# Editing a minibinder against shikimate kinase

The surface this binder covers on shikimate kinase is chemically mixed. It includes a helical patch with exposed nonpolar side chains, a stretch dotted with charged residues, and the loop that normally holds the phosphates of ATP. The binder itself has 78 residues and three helices.

Target sequence: MITKPVFLCGYTSSGKTTVGKELAKQLGVSFFDTDELLARQAGQTPQQIFVEKGEAYFRDLEHEIARQTAAYPPCVISTGGGMLISERNGKLLSEAGTIIYLNRPFEACYRSLMQNPDRPLIKNNTREELRERYEKRAVSYQTYADFTVKNDRTPQLTAQRIVEFLKTKRTAN

Starting binder: MSEREREVLKLLEKAERDLEEFARETGNSNFLEAIQLLKRMFLSGEVTAEQAKDIYKRFMDFSPDSYIEAEDEARRRR

Backbone model:
Amino acid sequence: MITKPVFLCGYTSSGKTTVGKELAKQLGVSFFDTDELLARQAGQTPQQIFVEKGEAYFRDLEHEIARQTAAYPPCVISTGGGMLISERNGKLLSEAGTIIYLNRPFEACYRSLMQNPDRPLIKNNTREELRERYEKRAVSYQTYADFTVKNDRTPQLTAQRIVEFLKTKRTAN
Amino acid sequence: MSEREREVLKLLEKAERDLEEFARETGNSNFLEAIQLLKRMFLSGEVTAEQAKDIYKRFMDFSPDSYIEAEDEARRRR
Repeated sequence: MITKPVFLCGYTSSGKTTVGKELAKQLGVSFFDTDELLARQAGQTPQQIFVEKGEAYFRDLEHEIARQTAAYPPCVISTGGGMLISERNGKLLSEAGTIIYLNRPFEACYRSLMQNPDRPLIKNNTREELRERYEKRAVSYQTYADFTVKNDRTPQLTAQRIVEFLKTKRTAN
Repeated sequence: MSEREREVLKLLEKAERDLEEFARETGNSNFLEAIQLLKRMFLSGEVTAEQAKDIYKRFMDFSPDSYIEAEDEARRRR
């Protein structure tokens, strides 16, 4: 049983949603996704907000969502890919709960993205540009993570590894 | 309509066609709807050609991970 929120971070296609839902199931708590919370609160999709009002406005909404989820009872929260790039969000969530970095190797993330080569991220960027983006984001995720777990097998196994970590953290307090 | 405005309109219309295909393949119309919004803002004069092009370039790098992961999860279950 956890006493604080657990936040999942990681690169695009790292498995945050699937692992997050499985982890919530194993812990017996609710699951939330910050992009979905943001969209519900704003009444628009993140993509529409970005186009209509710009990135800075979207990031401020993202910070408000981070502030709200920091006050949640124990649950599992999948964070949008940009949330833990922000220092203000990283510091806020580090104080509020446990941050787990889902480390999926770049090649695996890229392979998943390439299953639909028409998706905007693939069409707008070279493989090398995506690798550079991945490496840059990984630094931020590693900065705030309390635990890094490889997501290279099943979501069930990855969730089990996170549960084992959370049990040791509770006994060490 | 200026040459620059015609160039931007062609860019947005191409993006719209590509994203219609993406939406059909994935069931995810969020990117398509955002490009359609950008096109409307440009045609209405709410944004200039230069602004629309900048928004387009930044938008194409923006991908809310939760929507992509839901699609990828569905594909892995195939």

Every structure and binding effect described here is computed; nothing has been measured.

## Round 1: L38D

Leu38, in the binder's second helix, rests against the target's Val51. Swapping it for aspartate makes the binder's predicted binding far worse, so the starting sequence remains the working design, the one on which each new edit is made.

The variant has no reliable bound position. A likely reason is that a charged group gives up water to sit beside valine and finds no polar partner in return.

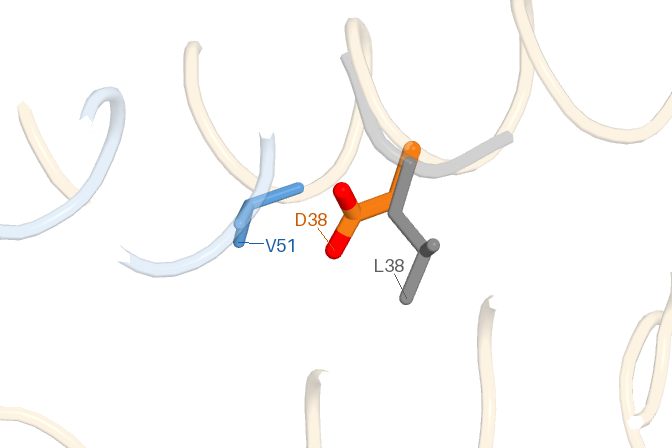
L38D laid onto the earlier pose beside target Val51, with the old side chain gray, the new one orange and target residues blue. Each close-up shows one of several predicted models, with close polar atoms joined by dashes; the text follows the consensus of the predictions, so the two can differ.

## Round 2: L38A, F59Q and F62N

Binder Leu38 touches target Val51. In helix 3, binder Phe59 meets target Gln47, Phe50 and Val51, while binder Phe62 meets target Pro46, Gln47, Phe50 and Phe58. The predicted verdict on binding is much worse, and the edits are dropped.

No convincing complex emerges. Smaller or polar side chains probably dismantle a hydrophobic cluster, though each edit's share is unknown.

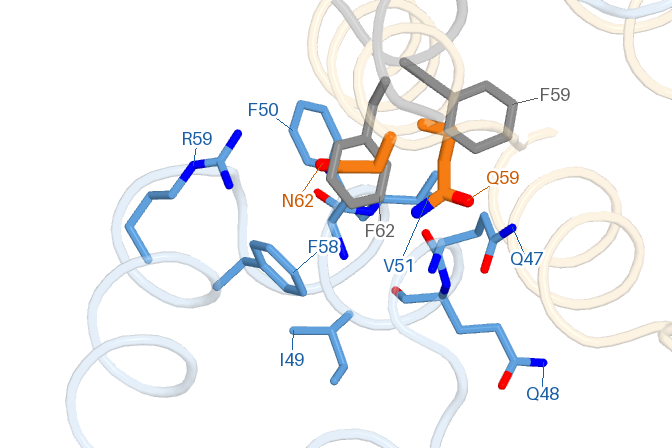
F62N and F59Q laid onto the earlier pose, near target Gln47, Phe50, Val51 and Phe58.

## Round 3: D65T

Asp65, in binder helix 3, forms a salt bridge with target Lys16 and hydrogen bonds to target Thr12 and the Gly81 backbone. Relative to the working design, threonine does essentially nothing to modelled binding and is not kept.

The pose shifts, and Thr65 lies against target Tyr11 and Arg137, with a backbone hydrogen bond to Thr12. The new contacts may simply offset the lost ones.

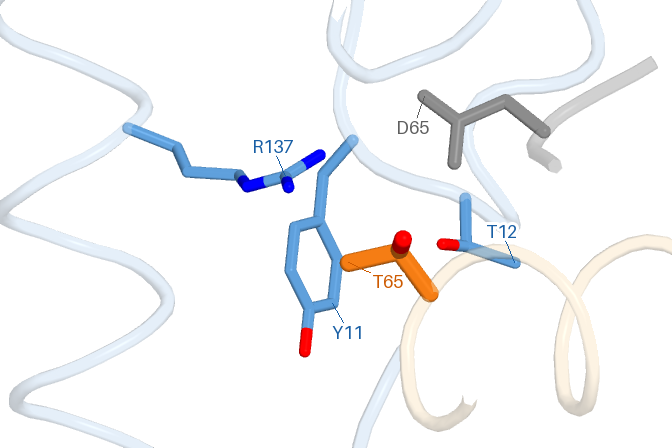
D65T with target Tyr11, Thr12 and Arg137, the old binder laid onto the new pose.

## Round 4: F62L

Binder Phe62, nestled among target Pro46, Gln47, Phe50 and Phe58, becomes leucine. This appears to leave predicted affinity far lower, so phenylalanine stays.

The variant cannot be placed on the target with confidence. Since leucine is also hydrophobic, the ring's size and flat shape probably matter beside the target's aromatic residues.

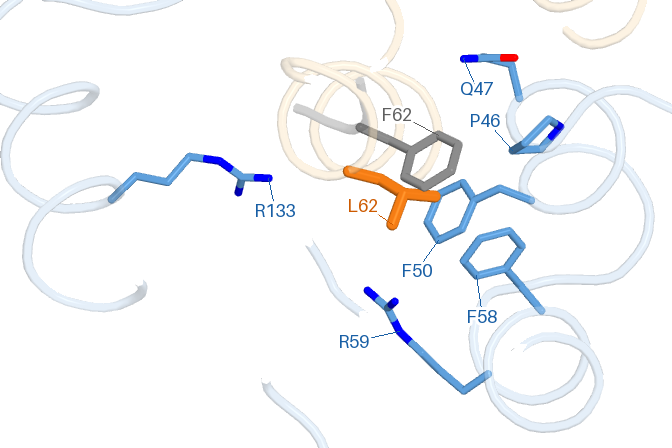
F62L among target Pro46, Gln47, Phe50 and Phe58.

## Round 5: E25I, A34I and Y67R

Glu25, in binder helix 1, lies near the similarly charged target Asp118. Binder Ala34, in helix 2, touches target Gln47, and binder Tyr67, in helix 3, touches target Pro46 and Gln47. With these edits, computed binding drops sharply, and none is retained.

There is no trustworthy pose to inspect. Crowding at binder position 34 or loss of the tyrosine ring could contribute, but the effects cannot be separated.

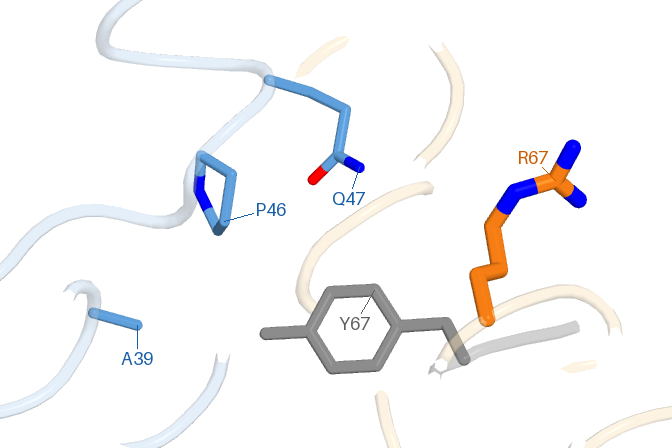
Y67R with target Ala39, Pro46 and Gln47.

## Round 6: F22H, F31A and A34G

Phe22, in binder helix 1, leans on target Asn116 and Arg119. In helix 2, binder Phe31 touches target Gln47 and Pro120, and binder Ala34 also meets Gln47. The edits are predicted to make the binder bind worse, and the working design stands.

In a shifted pose, His22 has no lasting partner, Ala31 grazes target Gln47, and Gly34 only brushes target Gln47, Gln48 and Val51. Thinner packing is a plausible cause, and glycine may also loosen the helix.

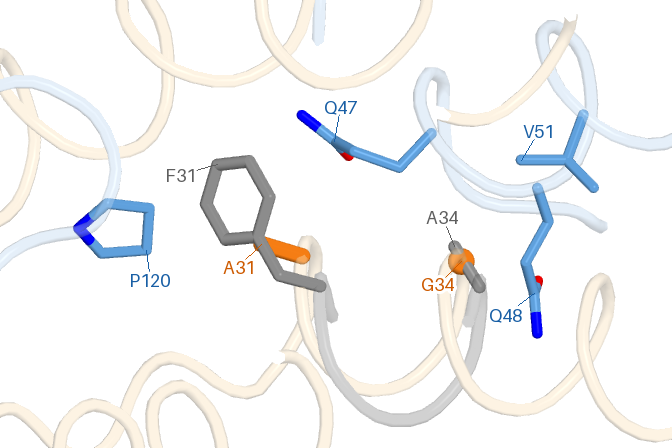
A34G and F31A with target Gln47, Gln48, Val51 and Pro120.

## Round 7: E25K, S66K and E69H

Binder Glu25 sits near target Asp118. In helix 3, binder Ser66 hydrogen bonds to target Asp33 and Asp35, and binder Glu69 to the backbone of target Gly15, Lys16 and Thr17. The modelled verdict is that binding stays about level, and the edits are set aside.

The binder adopts a different pose, in which none of the new side chains holds a steady contact. The original polar contacts may be dispensable, although the rearrangement clouds the comparison.

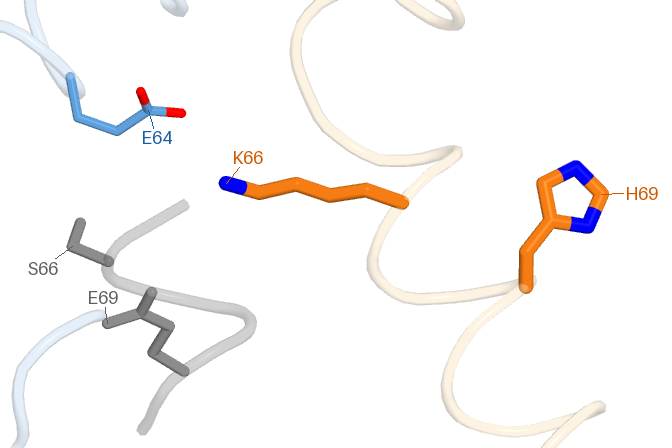
E69H and S66K with target Glu64, the old binder laid onto the new pose.

## Round 8: A34M, L37N and R78S

In binder helix 2, Ala34 touches target Gln47 and Leu37 touches target Val51. Arg78, at the binder's tail, has no consistent partner. The variant greatly reduces expected binding relative to the working design and is discarded.

Its placement is too uncertain to read contacts from. A longer side chain at 34 and a polar one at 37 are likelier causes than the tail edit, since both face the target.

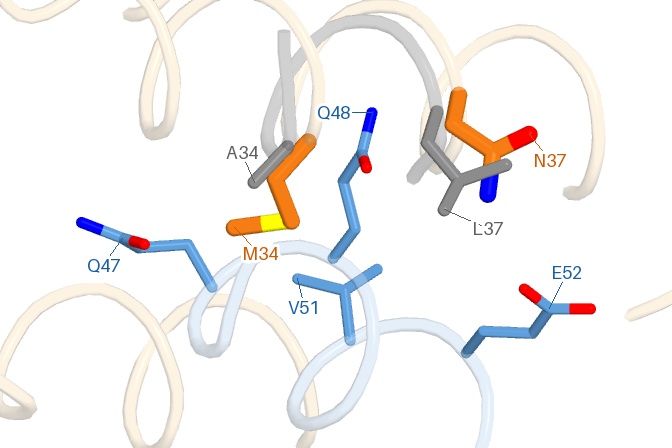
A34M and L37N laid onto the earlier pose, with target Gln47, Gln48, Val51 and Glu52.

## Round 9: A34Y

Binder Ala34 now changes alone, trading the methyl group that meets target Gln47 for a large ring. It would seem that predicted affinity ends up lower, so alanine stays.

Tyr34 settles against target Val51, the pose shifts, and binder Leu38 loses its own contact with that valine. The ring probably needs more room than the original arrangement offers.

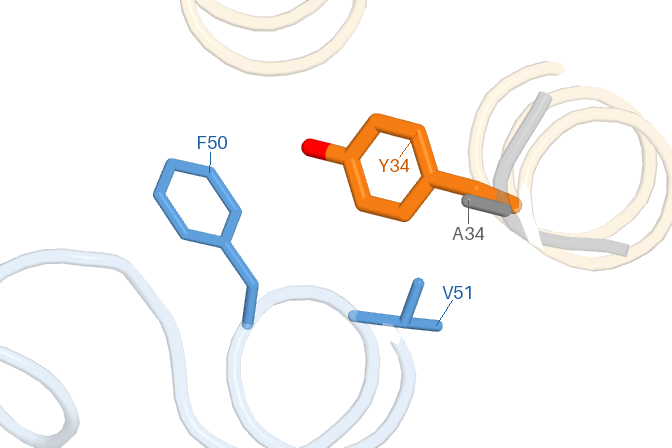
A34Y with target Phe50 and Val51, the old binder laid onto the new pose.

## Round 10: P64L

Pro64 sits within binder helix 3, against target Pro46 and Gln47. With leucine in its place, modelled binding rises sharply, and P64L joins the working design.

The pose shifts, bringing Leu64 against target Leu121 and Arg133. Binder Met60 also reaches Leu121, and binder Glu25 gains a salt bridge to target Arg119, while binder Asp18 loses its bridge to target Lys123. Proline lacks the backbone amide hydrogen that a helix uses for bonding, so leucine may both steady the helix and supply useful nonpolar surface.

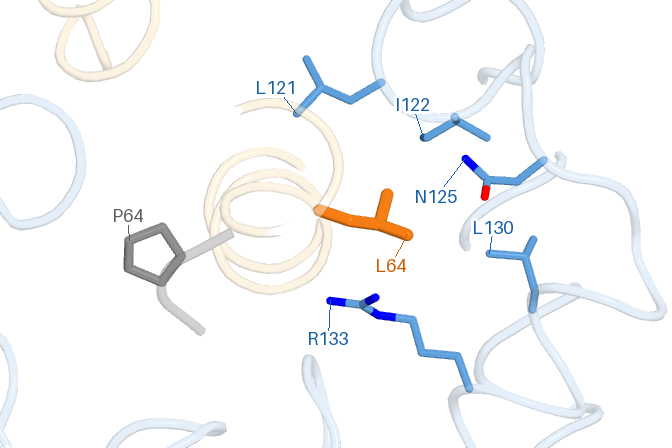
P64L with target Leu121, Ile122, Leu130 and Arg133, the old binder laid onto the new pose.

## Round 11: F31L, M41I and Y67V

In the updated pose, binder Phe31 touches target Gln47, and Met41, also in binder helix 2, touches target Glu52. Binder Tyr67 now lies across target Arg119, Leu121 and Ile122. The edits make predicted binding worse and are not carried forward.

Leu31 and Ile41 only skim target Gln47 and Val51, respectively. Val67 keeps target Leu121 and Ile122 but misses Arg119. Together, the replacements seem to lack the reach of the originals.

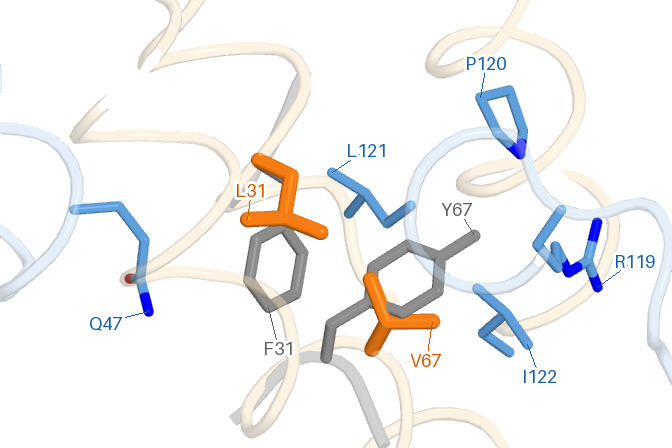
Y67V and F31L with target Gln47, Arg119, Leu121 and Ile122.

## Round 12: F22S, E25G and F62T

Binder Phe22 and Glu25 both engage target Arg119, through packing and a salt bridge respectively. Binder Phe62 contacts target Pro46, Phe50 and Phe58. The computed verdict is much weaker binding, and the working design is unchanged.

No dependable pose is found. Losing Phe62 is a plausible cause given round 4, and releasing target Arg119 may add to the cost.

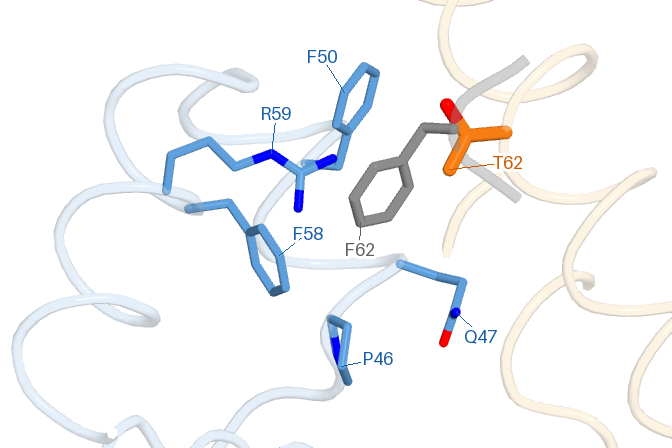
F62T laid onto the earlier pose, near target Pro46, Phe50 and Phe58.

## Round 13: D61V, S63L and Y67E

Along binder helix 3, Asp61 makes a salt bridge and a backbone hydrogen bond with target Arg133. Binder Ser63 lightly brushes target Gln47 and Leu121, and binder Tyr67 covers target Arg119, Leu121 and Ile122. Relative to the working design, the variant reduces predicted binding and is dropped.

Val61 scarcely reaches target Arg133. Leu63 meets target Leu121, but binder Met60 and Leu64 lose it. Glu67 keeps the tyrosine's neighbors and adds a salt bridge to target Arg119. The losses at Arg133 and Leu121 may outweigh that gain.

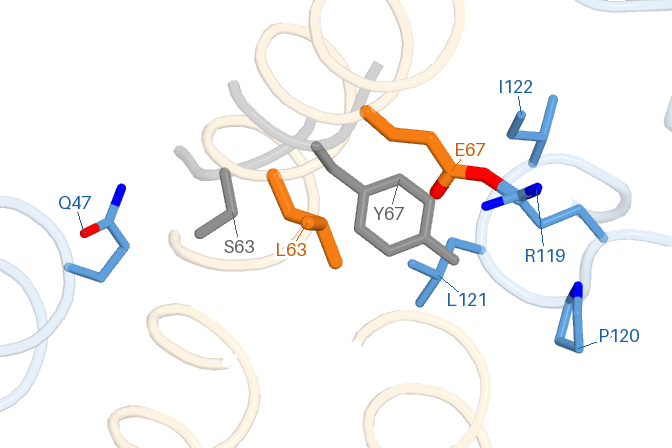
Y67E and S63L with target Gln47, Arg119, Leu121 and Ile122.

## Round 14: E25F, E71L and R75V

Binder Glu25 and Glu71 form salt bridges with target Arg119, and Glu71, in helix 3, also hydrogen bonds to target Asn116. A turn later, binder Arg75 hydrogen bonds to target Ser112 and Gln115. The edits appear to leave modelled affinity higher, and all three enter the working design.

Phe25 lies against target Arg119, Leu71 against target Leu113, Arg119 and Ile122, and Val75 against target Ser112 and Gln115. Binder Glu21 picks up a salt bridge to Arg119. The set probably buries more nonpolar surface while still satisfying that charge, though no single edit can take the credit.

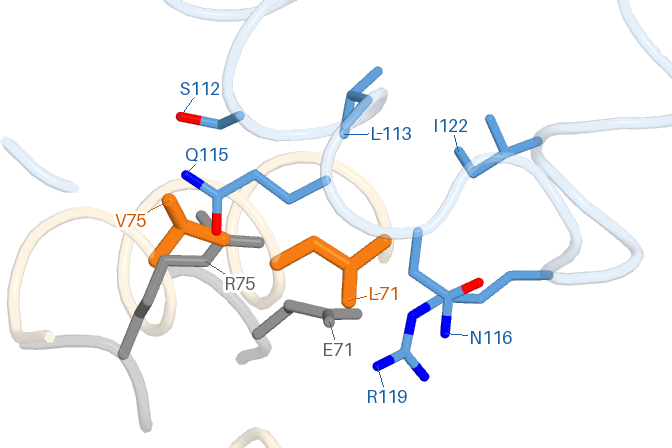
E71L and R75V with target Ser112, Leu113, Gln115, Arg119 and Ile122.

## Round 15: A70D

Ala70, in binder helix 3, has no regular contact with the target. With aspartate there, computed binding holds about steady, and the edit is not adopted.

Asp70 just grazes target Ser13, and binder Glu73 gains a hydrogen bond to target Ser14. The position probably stays exposed enough to water to tolerate a charge.

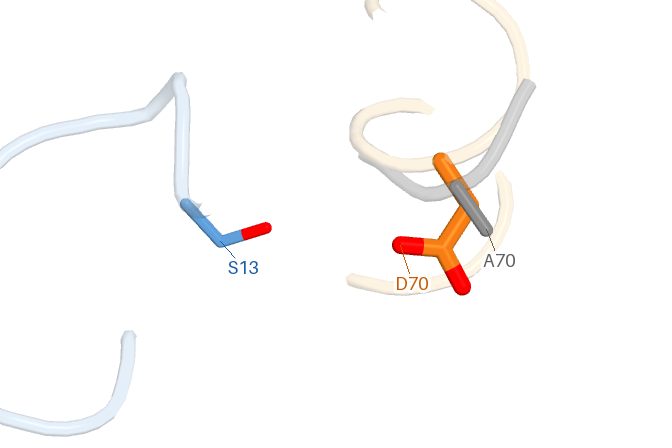
A70D beside target Ser13.

## Round 16: F62L

This edit returns in the current working design, where binder Phe62 touches target Phe50 and Phe58. It is predicted to make the binder bind worse, and phenylalanine is retained.

Leu62 holds target Phe50 and meets Glu55, but loses Phe58. The penalty is milder than in round 4, perhaps because the edits kept since then support the interface elsewhere.

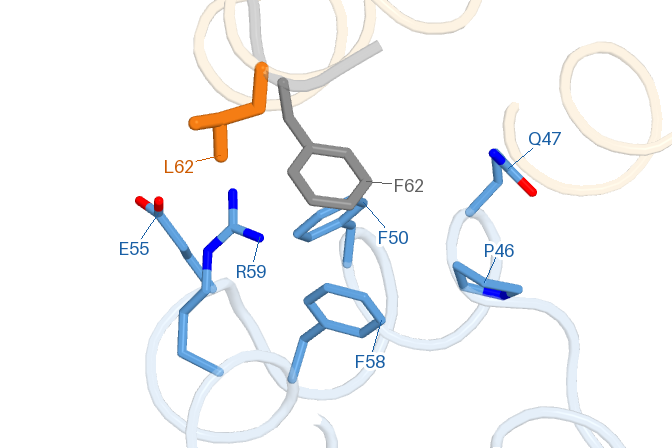
F62L with target Phe50, Glu55 and Phe58.

## The resulting design

The best design overall comes from round 14 and carries E25F, P64L, E71L and R75V. It is predicted to bind far better than the start, with a confidently modelled interface.

Final binder: MSEREREVLKLLEKAERDLEEFARFTGNSNFLEAIQLLKRMFLSGEVTAEQAKDIYKRFMDFSLDSYIEALDEAVRRR

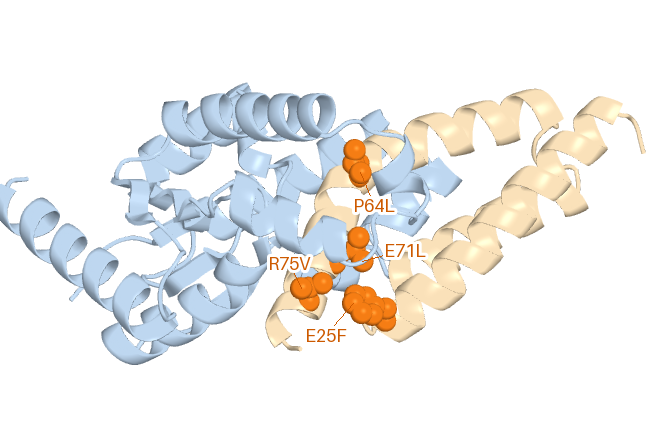
The whole final complex, with the target pale blue, the binder pale orange and side chains that differ from the start as orange spheres.

## What this target wants from a binder

The predictions favor a hydrophobic cover over target Phe50, Val51 and Phe58. Single edits support an aromatic ring at binder position 62 and a nonpolar side chain at 38. Binder Phe31, Leu37 and Phe59 also sit on or beside this patch, although they are changed only in combinations. At binder position 34, small alanine fares better than every variant tried.

Across the site, the predictions favor leucine over proline at binder position 64, near target Arg133. They also favor nonpolar side chains at binder positions 25, 71 and 75, taken as a set, along the target stretch from Ser112 to Ile122, where binder Tyr67 also rests. Acidic groups complement the target's arginines in the final model: binder Glu21 pairs with Arg119, Asp61 with Arg133, Asp65 with Arg133 and Arg137, and Asp72 with Arg104. Their individual value in this pose is untested.

The changes to avoid, on these predictions, are putting charged or polar groups against target Val51, adding bulk at binder position 34, and trimming the binder's aromatic side chains at the interface, above all Phe62.